# Shaping a helical minibinder against PilP

The target is PilP, a type IV pilus biogenesis protein from Roseobacteraceae; the sequence used here may be a single domain of it. The site is a stretch of strands and adjoining loops, where hydrophobic side chains lie alongside arginines.

Target sequence: MTSKTPPHVAAQATQSGVLQNRARLTLIGVMGSQKAPRALLMTSSGRTLRVELGDRTPSGKVVAIDAHSIVLNGGQGATRLSMPN

Starting binder, 92 residues: MSEADFKQMLENMANLLKWYFREVAKAGSSGEVRRLRRIVEDAYEEMFSEIIREGGEKGFERLYRLLMERFRHSKSYQRVLRELFKKFKEKQ

At the start, binder helix 1 lies against the target's Ile28, Val30 and C-terminal tail, while helix 2 meets the target's Met31, Arg38 and Arg50. All structures and binding outcomes here are computed predictions, not measurements. Each round mutates the best design so far, called the parent, and is compared with it.

## Helix 2 and the target's strands

Round 1. Does E32R help or hurt predicted binding?

Result: It helps greatly, and the variant becomes the parent. On binder helix 2, Glu32 has no lasting contact with the target, whereas Arg32 grazes the target's Met42. So light a touch hardly explains the gain. Reversing the charge may alter the binder's own electrostatics, but that is an inference.

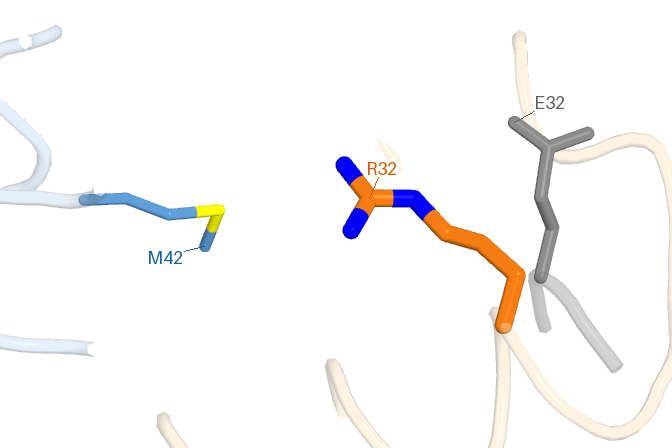
E32R beside the target's Met42, with the old side chain gray, the new one orange and the target's residues blue. Here and below, any dashes link polar atoms that lie close in one sampled model; the text counts only contacts that most of the models share.

Round 2. Would swapping the parent for the M47E variant improve the design?

Result: No, it is a predicted setback, and the parent stays. Met47 on binder helix 2 rests against the target's Met31, and Glu47 does too. In this parent the glutamate finds no charged partner, so it plausibly gives up hydrophobic contact without compensation.

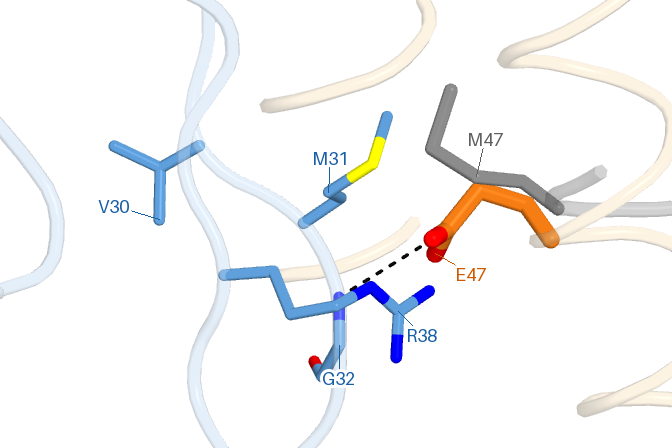
M47E with the target's Val30, Met31, Gly32 and Arg38.

Round 3. Will D42G let the binder engage the target more strongly?

Result: No, far less strongly in the prediction, so it is dropped. The binder's Asp42 only brushes the target's Arg50, as does Gly42, so the contacts do not explain the loss. Glycine may loosen helix 2, and it removes a negative charge near that arginine.

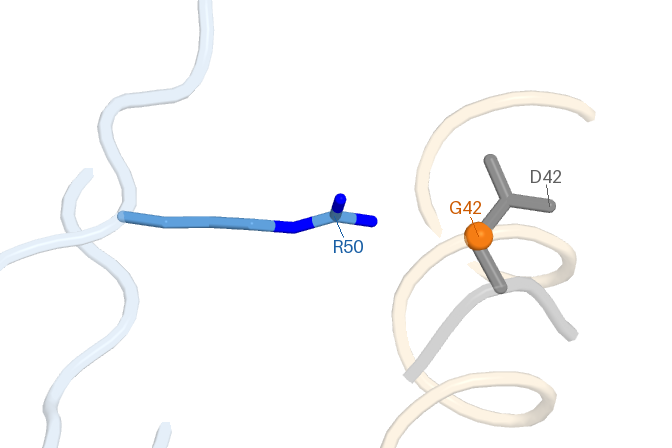
D42G beside the target's Arg50.

## The target's strand and loop from Val30 to Gln34

Round 4. True or false: with N12L, the binder is no longer predicted to bind as well as the parent.

Result: True; predicted binding is far worse, and Asn12 stays. This residue of binder helix 1 sits against the target's Val30 and hydrogen-bonds to its backbone. With leucine, whose side chain cannot make such a bond, the binder cannot be placed reliably. The spot may need a compact polar group.

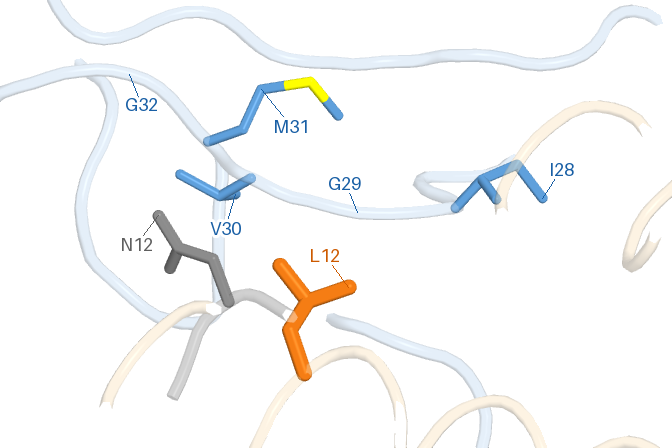
N12L with the target's residues Ile28 through Gly32.

Round 5. Good or bad for predicted binding: A4K, Y20F and R79K together?

Result: Bad, and none is kept. On binder helix 1, Lys4 leans on the target's Gln34, which Ala4 only skims. Binder positions 20 (helix 1) and 79 (helix 4) have no persistent target contact before or after. The contacts do not account for the decline, and no single mutation can be blamed.

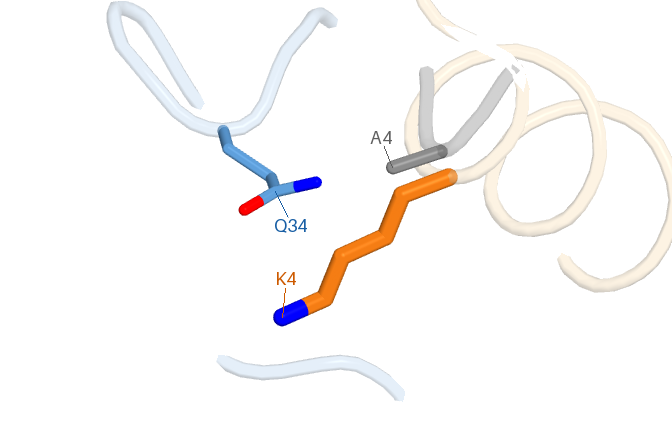
A4K beside the target's Gln34.

Round 6. Do K7E, M9R and M47E together confer improved recognition of the target?

Result: Yes, predicted recognition improves, and all three enter the parent. The binder's Glu47 keeps methionine's contact with the target's Met31, adding a hydrogen bond to the backbone of target Gly32 and a salt bridge with target Arg38. Binder Ala43 also settles against that Met31.

On binder helix 1, Arg9 reaches the target's Gly32, where Met9 had no stable contact, though it brings a like charge close to target Arg38. Binder position 7 stays clear of the target. Since M47E alone hurts, its companions probably help it find polar partners, but the credit belongs to the set.

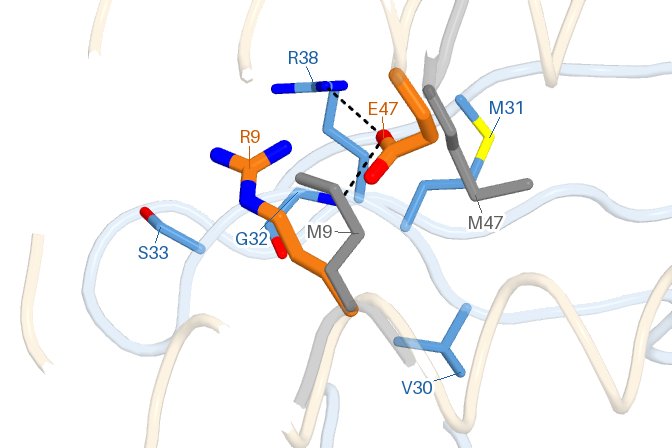
M47E and M9R with the target's Val30, Met31, Gly32, Ser33 and Arg38.

Round 7. Do R9M, R32E and E47M together help or hurt?

Result: They hurt predicted binding badly, and the parent stands. Restoring these starting residues shifts the pose. Binder positions 9 and 47 lose their links to the target's Gly32, and positions 47 and 50 lose their salt bridges with the target's Arg38. Binder Met47 still meets target Met31, but binder Ala43 no longer does. Binder position 32 has no lasting contact in either form. The lost polar network is a likely cause, though the reversions cannot be separated.

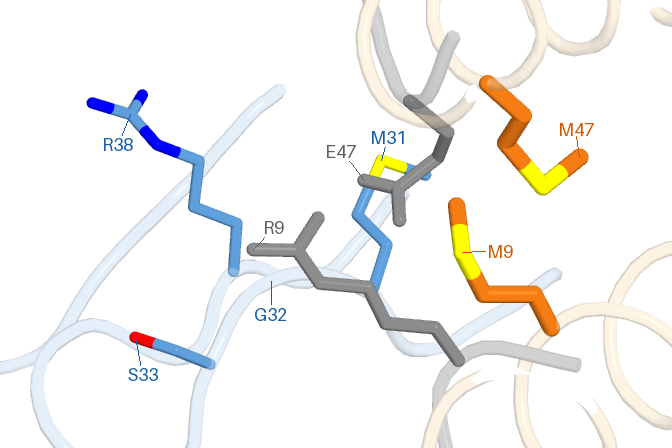
E47M and R9M with the target's Met31, Gly32, Ser33 and Arg38.

Round 8. Would replacing the parent with the A43M variant be an improvement?

Result: No, it is a large predicted setback and is discarded. Ala43 on binder helix 2 fits against the target's Met31, and methionine extends to the target's Leu40 and Arg50 as well. However, binder Glu46 loses its contact with target Met31, and binder Arg9 moves away from target Arg38. The extra bulk may disturb a close fit.

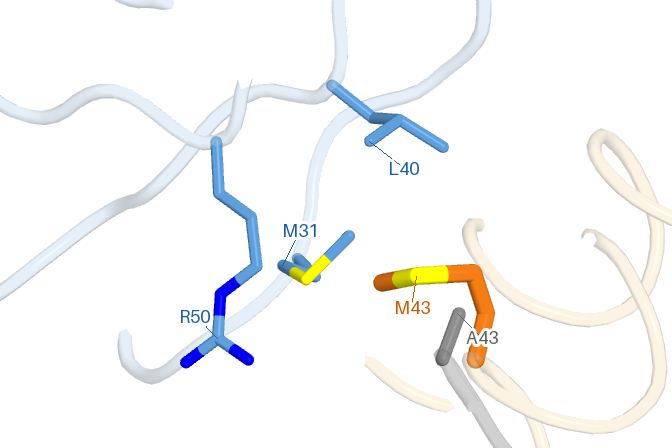
A43M among the target's Met31, Leu40 and Arg50.

Round 9. Will N12M let the binder engage the target more strongly?

Result: No, modelled engagement is far weaker, so the parent stays. Here the binder's Asn12 still lies against the target's Val30, though without the earlier hydrogen bond. Methionine leaves no dependable model of the complex, which suggests that a longer, flexible hydrophobic chain fits no better than leucine.

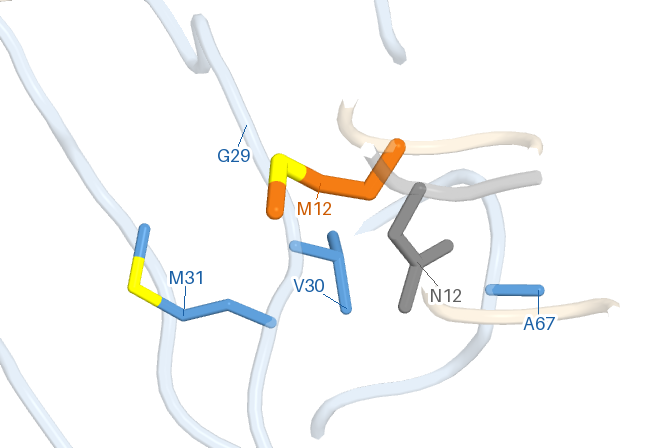
N12M with the target's Gly29, Val30, Met31 and Ala67.

Round 10. True or false: with R9T, R22V and A43I, the binder is no longer expected to bind as well as the parent.

Result: True; it is expected to bind far less well, and none is kept. In the parent, binder Arg9 touches target Gly32, binder Arg22 hydrogen-bonds to the backbone of target Asn85, and binder Ala43 meets target Met31. The variant has no trustworthy placement. Crowding at position 43 would echo A43M, and all three new residues are beta-branched, which helices tend to disfavor, but neither explanation is isolated.

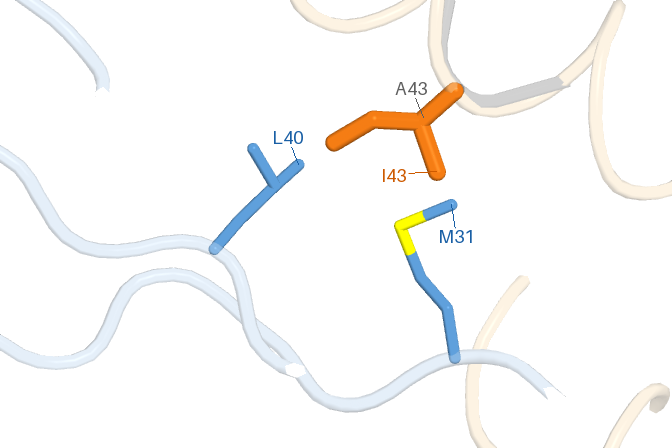
A43I, laid onto the parent's pose, with the target's Met31 and Leu40.

Round 11. Good or bad for predicted binding: R9P?

Result: Bad, so Arg9 remains. Proline loses the arginine's contact with the target's Gly32. Binder Asp5 also loses a hydrogen bond to the backbone of target Gln34, and binder Glu47 loses its salt bridge with target Arg38. Arg9 may support this network, or proline may simply distort helix 1.

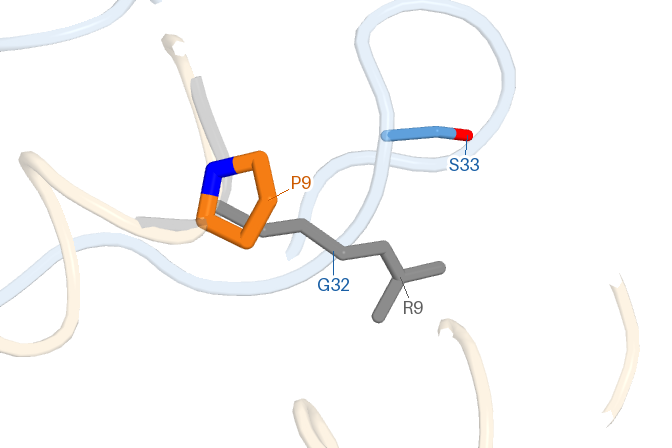
R9P beside the target's Gly32 and Ser33.

Round 12. Does N12L, made in the current parent, confer improved recognition?

Result: No, predicted recognition worsens sharply, and the mutation is dropped. The binder's Asn12 contacts the target's Val30, while leucine again leaves the binding arrangement uncertain. The mutations gained in round 6 apparently make this position no more tolerant of it.

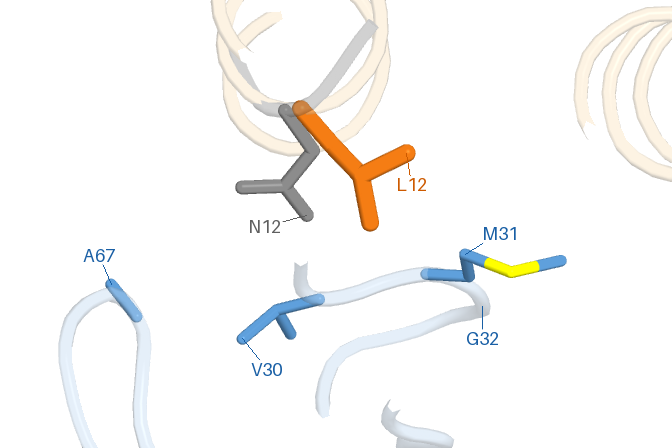
N12L, laid onto the parent's pose, with the target's Val30, Met31, Gly32 and Ala67.

Round 13. Does N12E help or hurt?

Result: It hurts predicted binding greatly, and the parent is retained. Replacing the binder's Asn12 beside the target's Val30 once more yields no reliable complex. Glutamate is polar, so hydrophobicity alone cannot explain these losses. All three replacements are larger than asparagine, suggesting a tight spot suited to a small, neutral, polar side chain.

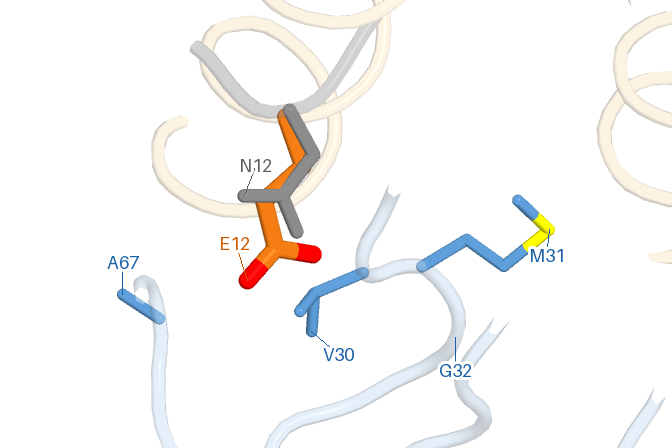
N12E with the target's Val30, Met31, Gly32 and Ala67.

## The flanks of the interface and the supporting helices

Round 14. Would swapping the parent for the L63A variant improve the design?

Result: Yes, it is a predicted improvement and becomes the parent. Position 63 lies on binder helix 3, and neither leucine nor alanine keeps contact with the target, so the contacts offer no explanation. The smaller side chain might change how the binder's helices settle together.

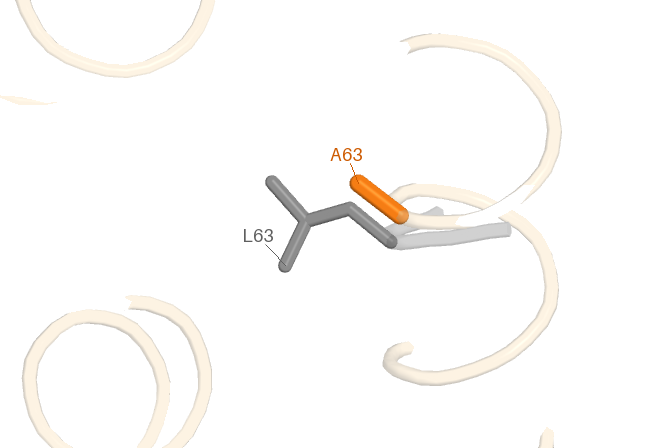
L63A, with no target residue near enough to be drawn.

Round 15. Will W19M let the binder engage the target more strongly?

Result: No, less strongly by prediction, so Trp19 stays. From binder helix 1, its broad ring covers the target's Ile28 and Met42. Methionine keeps target Ile28 but trades target Met42 for Pro84. A slender chain probably covers this hydrophobic patch less well.

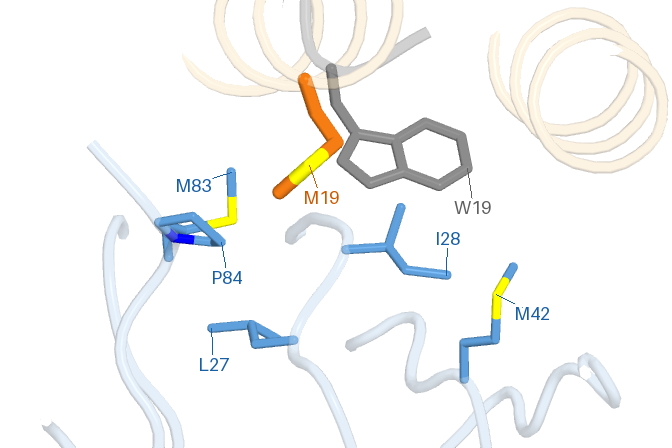
W19M with the target's Leu27, Ile28, Met42, Met83 and Pro84.

Round 16. True or false: with N15S, K18R and K75P, the binder is no longer predicted to bind as well as the parent.

Result: False; predicted binding is about the same, and the parent is kept. On binder helix 1, Asn15 grazes the target's His68, while Ser15 grazes its Met83. Binder positions 18 (helix 1) and 75 (helix 4) make no sustained target contact either way. These positions seem tolerant, although opposing effects could cancel.

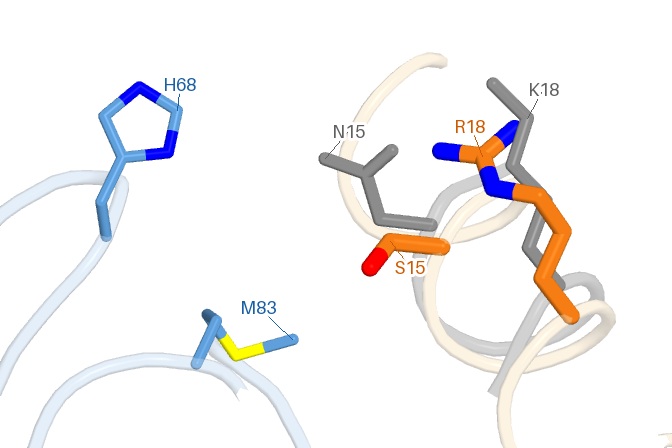
N15S and K18R with the target's His68 and Met83.

Round 17. Good or bad for predicted binding: R22E?

Result: Neither, and it is not carried forward. In this parent, Arg22 on binder helix 1 only brushes the target's Pro84 and Asn85, and Glu22 holds no contact. Tolerance of a charge reversal suggests that this touch on the target's tail contributes little.

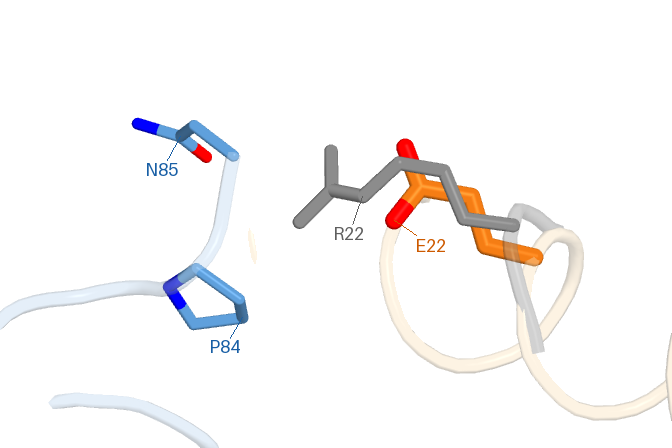
R22E near the target's Pro84 and Asn85.

Round 18. Does E50Q confer improved recognition of the target?

Result: No, computed recognition worsens, and Glu50 stays. This residue of binder helix 2 forms a salt bridge with the target's Arg38, which neutral glutamine loses. Binder Arg9 also moves away from that arginine, and a new hydrogen bond from the backbone of binder Asp42 to target Arg50 does not compensate. Since glutamine is similar in size, the charge is probably what matters.

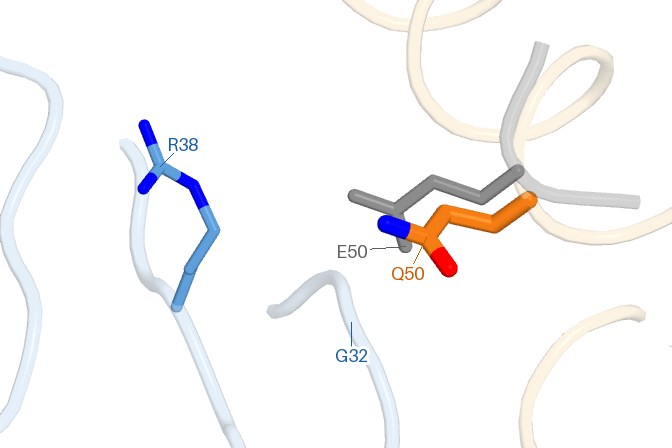
E50Q with the target's Gly32 and Arg38.

## The interface as a whole

The best design is the round 14 variant, carrying K7E, M9R, E32R, M47E and L63A. It is predicted to bind far better than the start, and its interface is modelled with confidence.

Final sequence: MSEADFEQRLENMANLLKWYFREVAKAGSSGRVRRLRRIVEDAYEEEFSEIIREGGEKGFERAYRLLMERFRHSKSYQRVLRELFKKFKEKQ

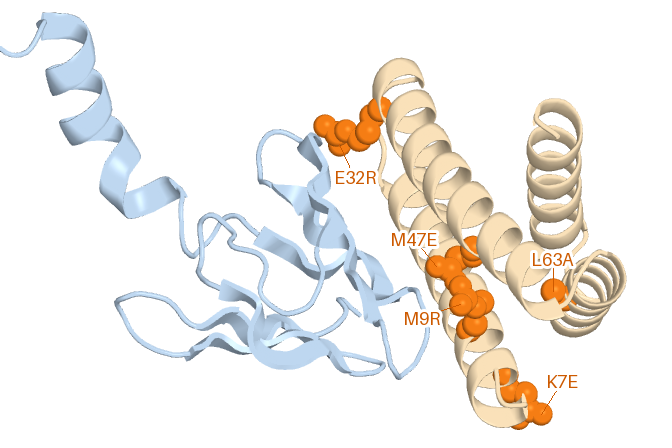
The whole final complex, with the target pale blue, the binder pale orange and side chains that differ from the start as orange spheres.

The predictions favor a binder that covers PilP's hydrophobic strands and offers acidic partners to its arginines. On binder helix 1, that means compact Asn12 against target Val30 and broad, aromatic Trp19 over target Ile28 and Met42. Binder Leu16 and Ile39 add hydrophobic contact with target Leu40 and Thr48, respectively, though neither is varied here.

On binder helix 2, they favor small Ala43 against target Met31, with Glu46, Glu47 and Glu50 facing target Arg38 and Glu46 also pairing with target Arg50. Glu47 is favored in the company of binder Arg9 and Glu7, but not alone. Binder Arg32 and Ala63 are favored for reasons the contacts leave open.

The predictions argue against larger residues at binder positions 12 and 43, glycine at 42, proline at 9, methionine in place of the ring at 19, and removal of the negative charge at 50.